# Side-chain substitutions in a minibinder against a Ferroglobus HEPN domain protein

The target was a HEPN domain protein from Ferroglobus, modelled with this sequence: MLAEEVERLRRRARSFLEAAEERLRAGSYDISCFLAEQAVQLYLKSVILEFSGEVPRTHSIRKLLSIMSNLLNVEFDFDRKELVFLEDAYIKARYLSSEYSEEDAKNAIATARRLMSVVDRARKEKS

The starting minibinder had this sequence: SESRAELEEELVAAQTELEIAEDILEEVEQNGDDEVSRRLKEALRDLIDDLIDIKEYLERELQ

The two are predicted to dock like this:
Amino acid sequence: MLAEEVERLRRRARSFLEAAEERLRAGSYDISCFLAEQAVQLYLKSVILEFSGEVPRTHSIRKLLSIMSNLLNVEFDFDRKELVFLEDAYIKARYLSSEYSEEDAKNAIATARRLMSVVDRARKEKS
Amino acid sequence: SESRAELEEELVAAQTELEIAEDILEEVEQNGDDEVSRRLKEALRDLIDDLIDIKEYLERELQ
């Protein structure tokens, strides 16, 4: 049932975000950033599923936000640099040998929480 | 319509994400049974399954 799948995706998103916090405390900053990015992806996909009946295949948070803006008829004003940072975190950790700091992980989690909160408010106003 | 170059980029991204998810799952499986770890393992297994399906789709499109 569509509502059950939407809630399953949201539960999974919350699990990733909780784990991102735990990985931050454990000093695994690259993993923390990856999990924060996954939380945002799953949450956005859950909203798109709720309003369109389909789950997009894209990995891009910016593309997911564009799809959702069209579905909800809402413009989001997120900082582009923050969105790009989240989008690229897992690639840079694995392919570019990027080092992640505690501050990077904290910022990724804060951005993820803020983005999900703004989208959650918009979703509830349209439902 | 997506170009071949775009599909190839998406396939690389899906493969990278899959490798990272598998590495994290292996690490978490060694780290105990608390509730946060249990939910993370479930979410990672679902993510891995989804990424395998995405990879298979993209490979077919690139044939």

All structures described here, and every gain, loss or neutral effect, were estimated by computation rather than measured.

## The binder's second helix

The first variant carried L40F, at a binder leucine that lay against target F16, A19 and L35. The modelled interaction became much weaker. The phenylalanine kept target A19 and L35 and reached R23, but lost F16, suggesting that the larger, flatter ring could not settle where leucine had fitted.

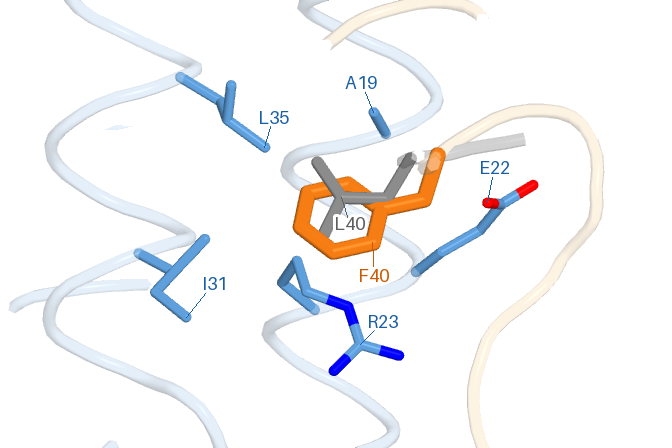
Binder substitution L40F, with the old leucine (gray) laid onto the new pose beside the phenylalanine (orange) and target A19, R23 and L35 (blue). The close-ups each come from a single predicted structure, whose polar contacts are dashed; a bond that most other predictions lack is treated as absent in the text.

L40R placed a charge at the same leucine, among target F16, A19 and L35. This variant was predicted to bind far worse than the parent sequence. It could not be placed reliably on the target, although the cost of burying arginine in a nonpolar patch was a plausible cause.

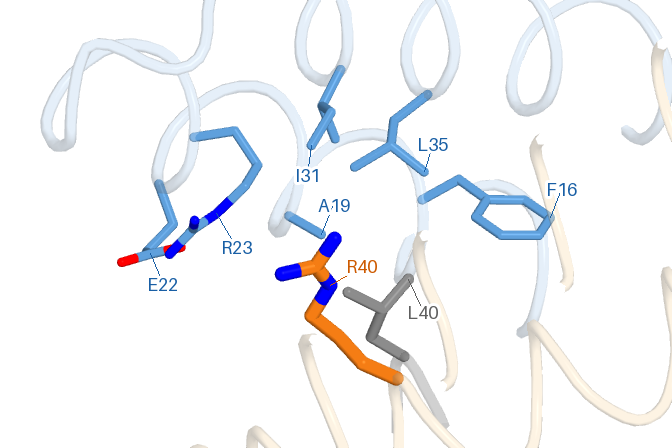
The L40R variant laid onto the earlier pose, near target F16, A19, R23 and L35.

A43Y enlarged a binder alanine that rested against target R12 and F16. The substitution was computed to be strongly unfavorable. No dependable bound arrangement emerged, perhaps because the helix approached the target too closely here to admit a tyrosine ring.

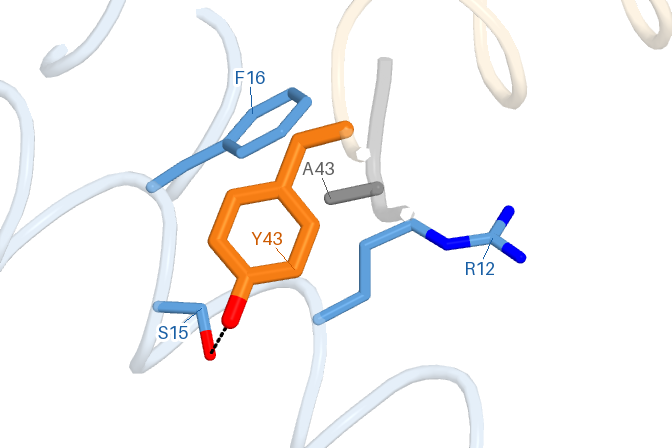
A43Y with target R12, S15 and F16.

V36A shortened a binder valine that only grazed target E18 and A19. The result was inferior by the score. The alanine brushed target E22, and binder E2 and E10 gained salt bridges to target R57. However, binder T16 lost contact with target Y90, and binder E17 its hydrogen bond to target Q41, so the penalty may have reflected a shift in the whole binder.

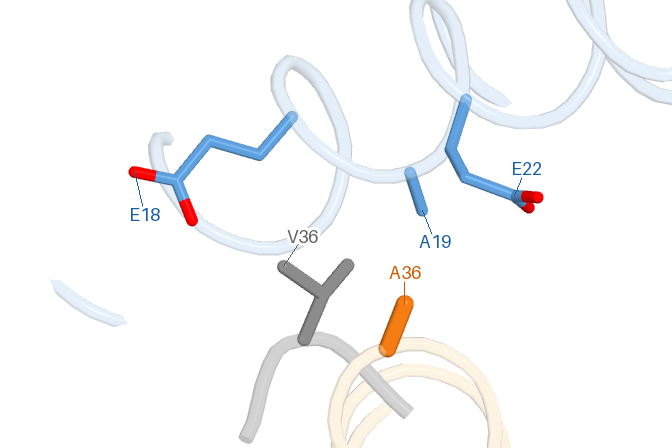
V36A beside target E18, A19 and E22.

Y57L replaced the binder tyrosine that lay along target R57. Predicted binding was much worse. The leucine scarcely reached that arginine, and new salt bridges to it from binder E2 and E61 did not compensate. An aromatic face can associate favorably with a guanidinium group, which probably explained the preference for tyrosine. The starting design remained the parent sequence.

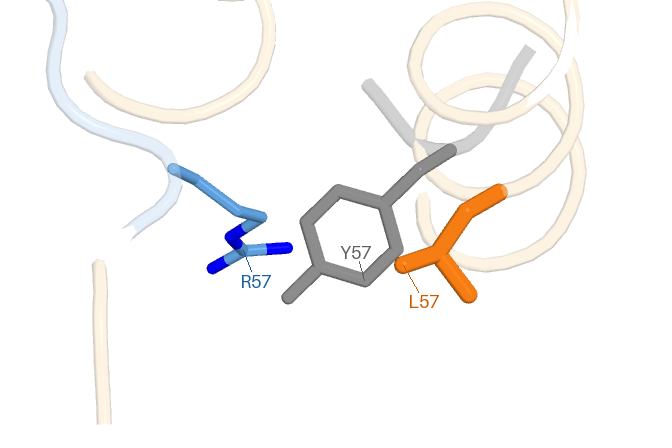
Y57L next to target R57.

## Contacts around target Y90, T58 and F16

In the binder's first helix, T16I replaced a threonine that touched target Y90 and Y95 and hydrogen-bonded to the latter. The modelled interaction grew stronger, and this variant became the parent sequence. Isoleucine gave up the hydrogen bond but kept both tyrosines and added target R94, while binder D53 gained a salt bridge to target R57. Nonpolar contact with the rings and the arginine's aliphatic stem apparently outweighed the lost hydroxyl.

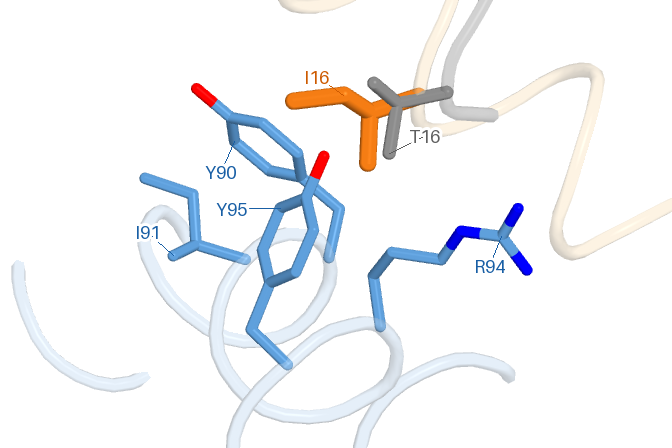
T16I among target Y90, I91, R94 and Y95.

D23I removed a binder aspartate that formed a salt bridge with target R94. Predicted binding was essentially unchanged, and the substitution was not kept. The isoleucine found no lasting partner, and binder E19 no longer rested against target R94. The salt bridge evidently contributed little, as is common for ion pairs exposed to water.

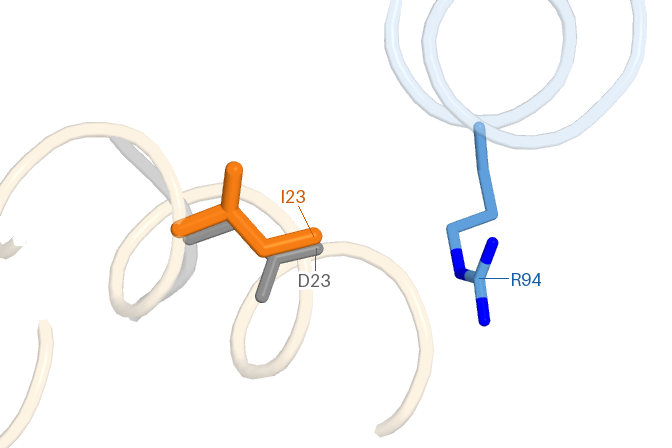
D23I near target R94.

E10A truncated a binder glutamate that hydrogen-bonded to target T58 and paired with the charge of target K63. It was expected to hurt binding severely. The binder's position became uncertain, suggesting that these polar contacts had helped to hold it in register.

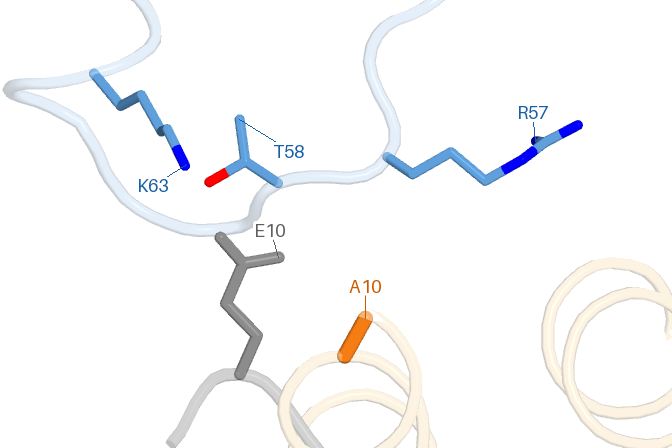
E10A with target R57, T58 and K63.

A43E returned to the binder alanine that, in the current parent sequence, contacted target F16. The change was computed to be unfavorable. The glutamate retained that contact and formed a salt bridge with target R12 and a hydrogen bond to S15. Elsewhere, however, binder A13, I16 and V36 lost contact with target Y90, R94 and E18, respectively. As with tyrosine, added bulk may have disturbed the seating of the helices.

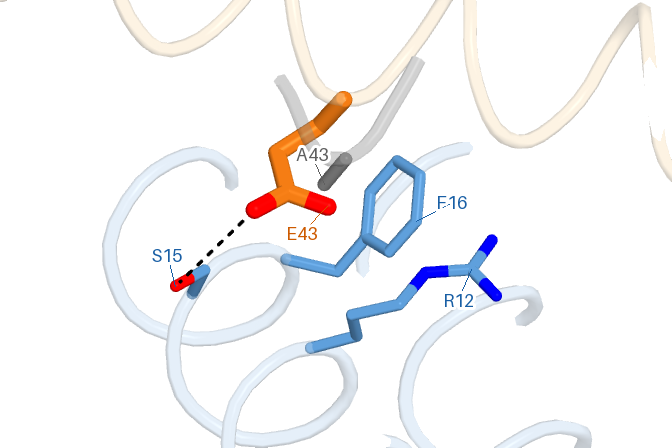
A43E beside target R12, S15 and F16.

I16K introduced lysine where the binder isoleucine met target Y90, R94 and Y95. The variant was inferior to the parent sequence by the score. The lysine made only a glancing contact with target I91. A flexible cation probably suited this aromatic, arginine-flanked surface poorly, consistent with the earlier gain from a nonpolar side chain.

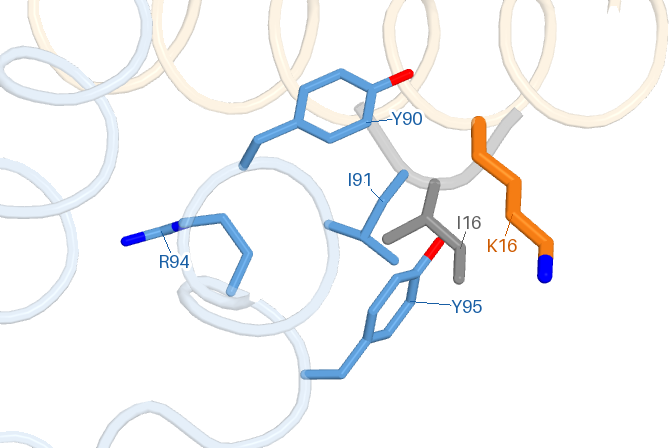
I16K among target Y90, I91, R94 and Y95.

A13K placed lysine one helical turn earlier, at a binder alanine that touched target Y90. The modelled interaction became much stronger, and T16I/A13K was taken forward as the parent sequence. The lysine preserved that contact, formed salt bridges with target E37 and E87, and hydrogen-bonded to the backbone of target H59 and E87. Binder I54 also gained contact with target T58. The long side chain seemed to deliver its charge to an acidic site beyond the reach of alanine.

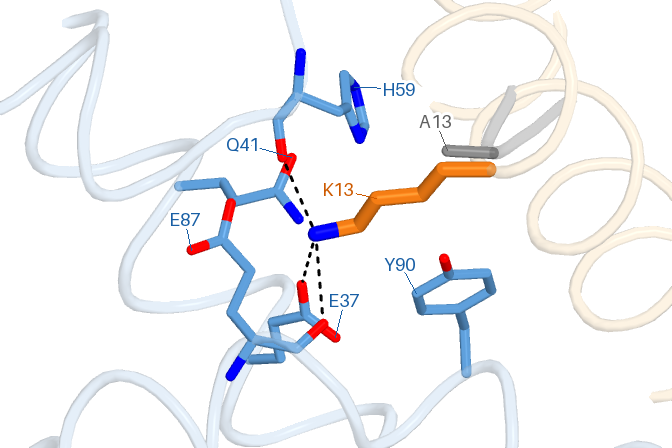
A13K with target E37, Q41, H59, E87 and Y90.

## The target loop around R57

L58F altered a binder leucine that had no persistent contact with the target. The variant was predicted to bind worse. Although the ring reached target R57, salt bridges were lost between binder K13 and target E87 and between binder D50 and target K45. Whether these distant changes caused the decline was unclear.

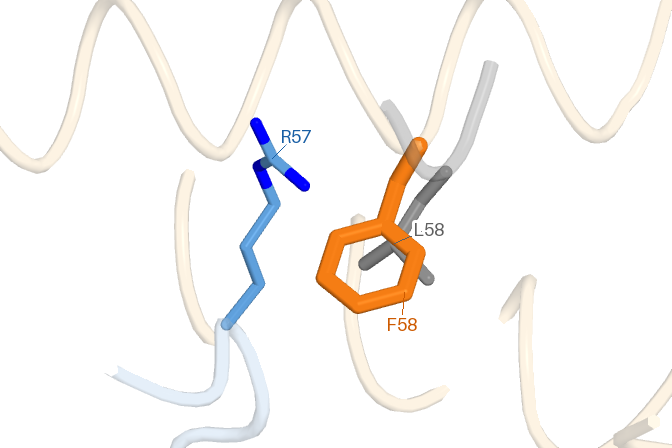
L58F next to target R57.

D53S removed the binder carboxylate that had paired with target R57 after T16I. The computed effect was about neutral, and the parent sequence was retained. Serine made no stable contact, implying that this salt bridge, like that of binder D23, was dispensable.

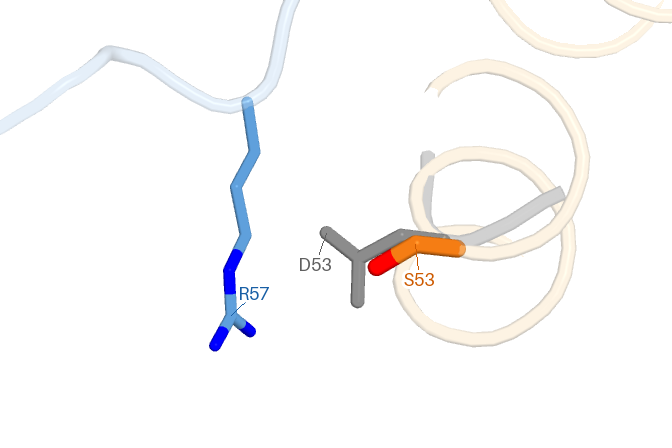
D53S near target R57.

I54D put an acid in place of a binder isoleucine lying against target R57, T58 and H59. By the score it was roughly level with the parent sequence, and it was not adopted. The aspartate formed a salt bridge with target R57 and a hydrogen bond to H59, so polar contacts apparently stood in for nonpolar ones. The salt bridges lost with L58F disappeared here too, which argued against their loss alone explaining that earlier result.

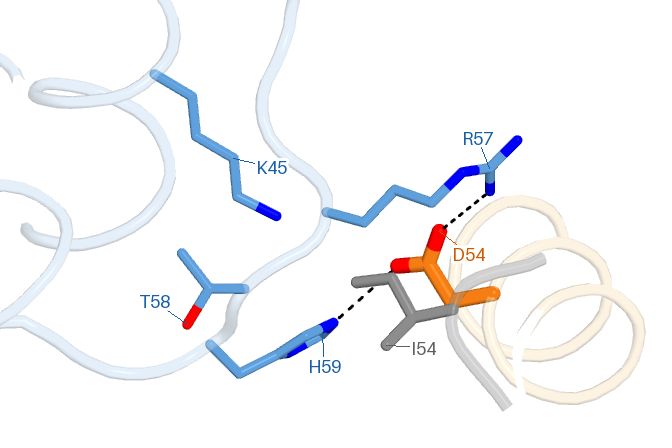
I54D with target K45, R57, T58 and H59.

## The sites at target K63 and F16

E10L exchanged the binder glutamate that engaged target T58 and K63 for a nonpolar residue of similar size. The modelled interaction weakened greatly. Leucine merely skimmed target T58 and H59, and binder K13 lost its hydrogen bonds to the target backbone. Together with E10A, this suggested that the position depended on the carboxylate's polar contacts, which bulk could not replace.

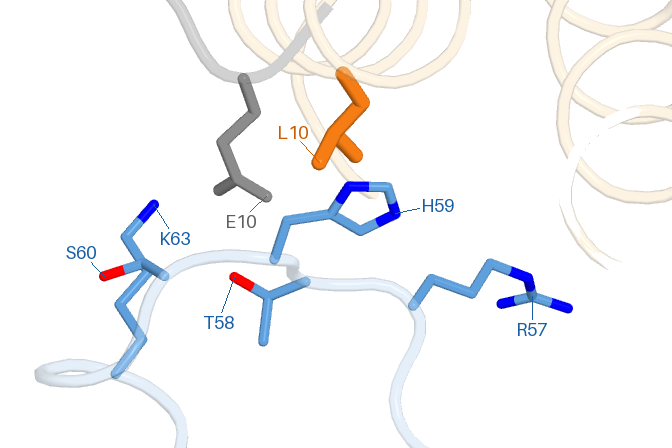
E10L beside target T58, H59, S60 and K63.

L44I changed only the branching of a binder side chain that rested on target F16. It was computed to be highly unfavorable and was discarded. Isoleucine still touched target F16, so the local contacts did not explain the result. Farther away, binder K13 lost its interactions with target E87 and Y90, possibly because β-branching altered how the binder's helices fitted together.

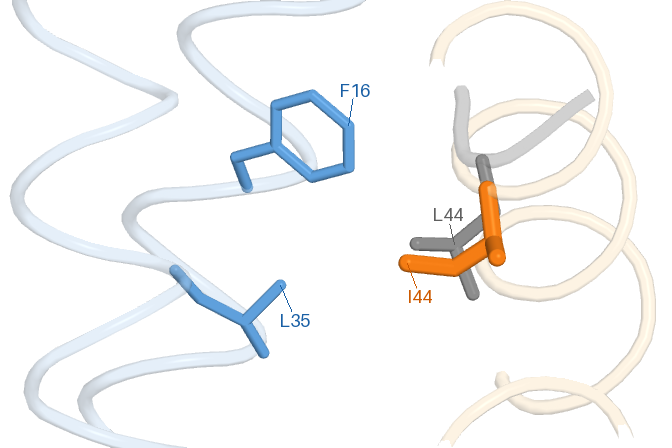
L44I near target F16 and L35.

## The interface as a whole

The best design, T16I/A13K, was predicted to bind far better than the start and had a confidently modelled interface. Its sequence was: SESRAELEEELVKAQIELEIAEDILEEVEQNGDDEVSRRLKEALRDLIDDLIDIKEYLERELQ

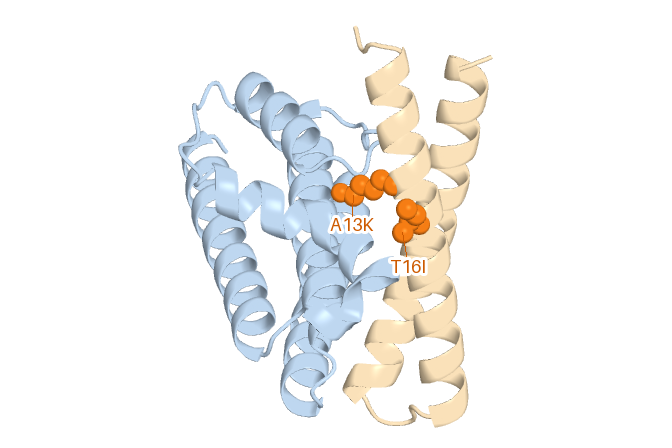
The whole final complex, with the target in pale blue, the binder in pale orange and the T16I/A13K side chains as orange spheres.

On the binder's first helix, the predictions favored lysine at position 13, facing target E37 and E87, and isoleucine at position 16, against target Y90, R94 and Y95. They also favored keeping glutamate at position 10 for target T58 and K63. On the second helix, they favored leucines at 40 and 44 and a small alanine at 43 around target F16, with an aromatic tyrosine at 57 against target R57. Binder E17, I20, I24 and L47 also lay in the interface, but their requirements were not tested.

The predictions tolerated losing the salt bridge of either binder D23 or D53, and accepted isoleucine or aspartate at position 54. They disfavored removing the acid at binder position 10, lysine at 16, shrinking the valine at 36, enlarging position 43, leucine at 57 and phenylalanine at 58. Around target F16 they favored precise shape as well as hydrophobicity, since even the nonpolar replacements tried for binder L40 and L44 were expected to hurt substantially.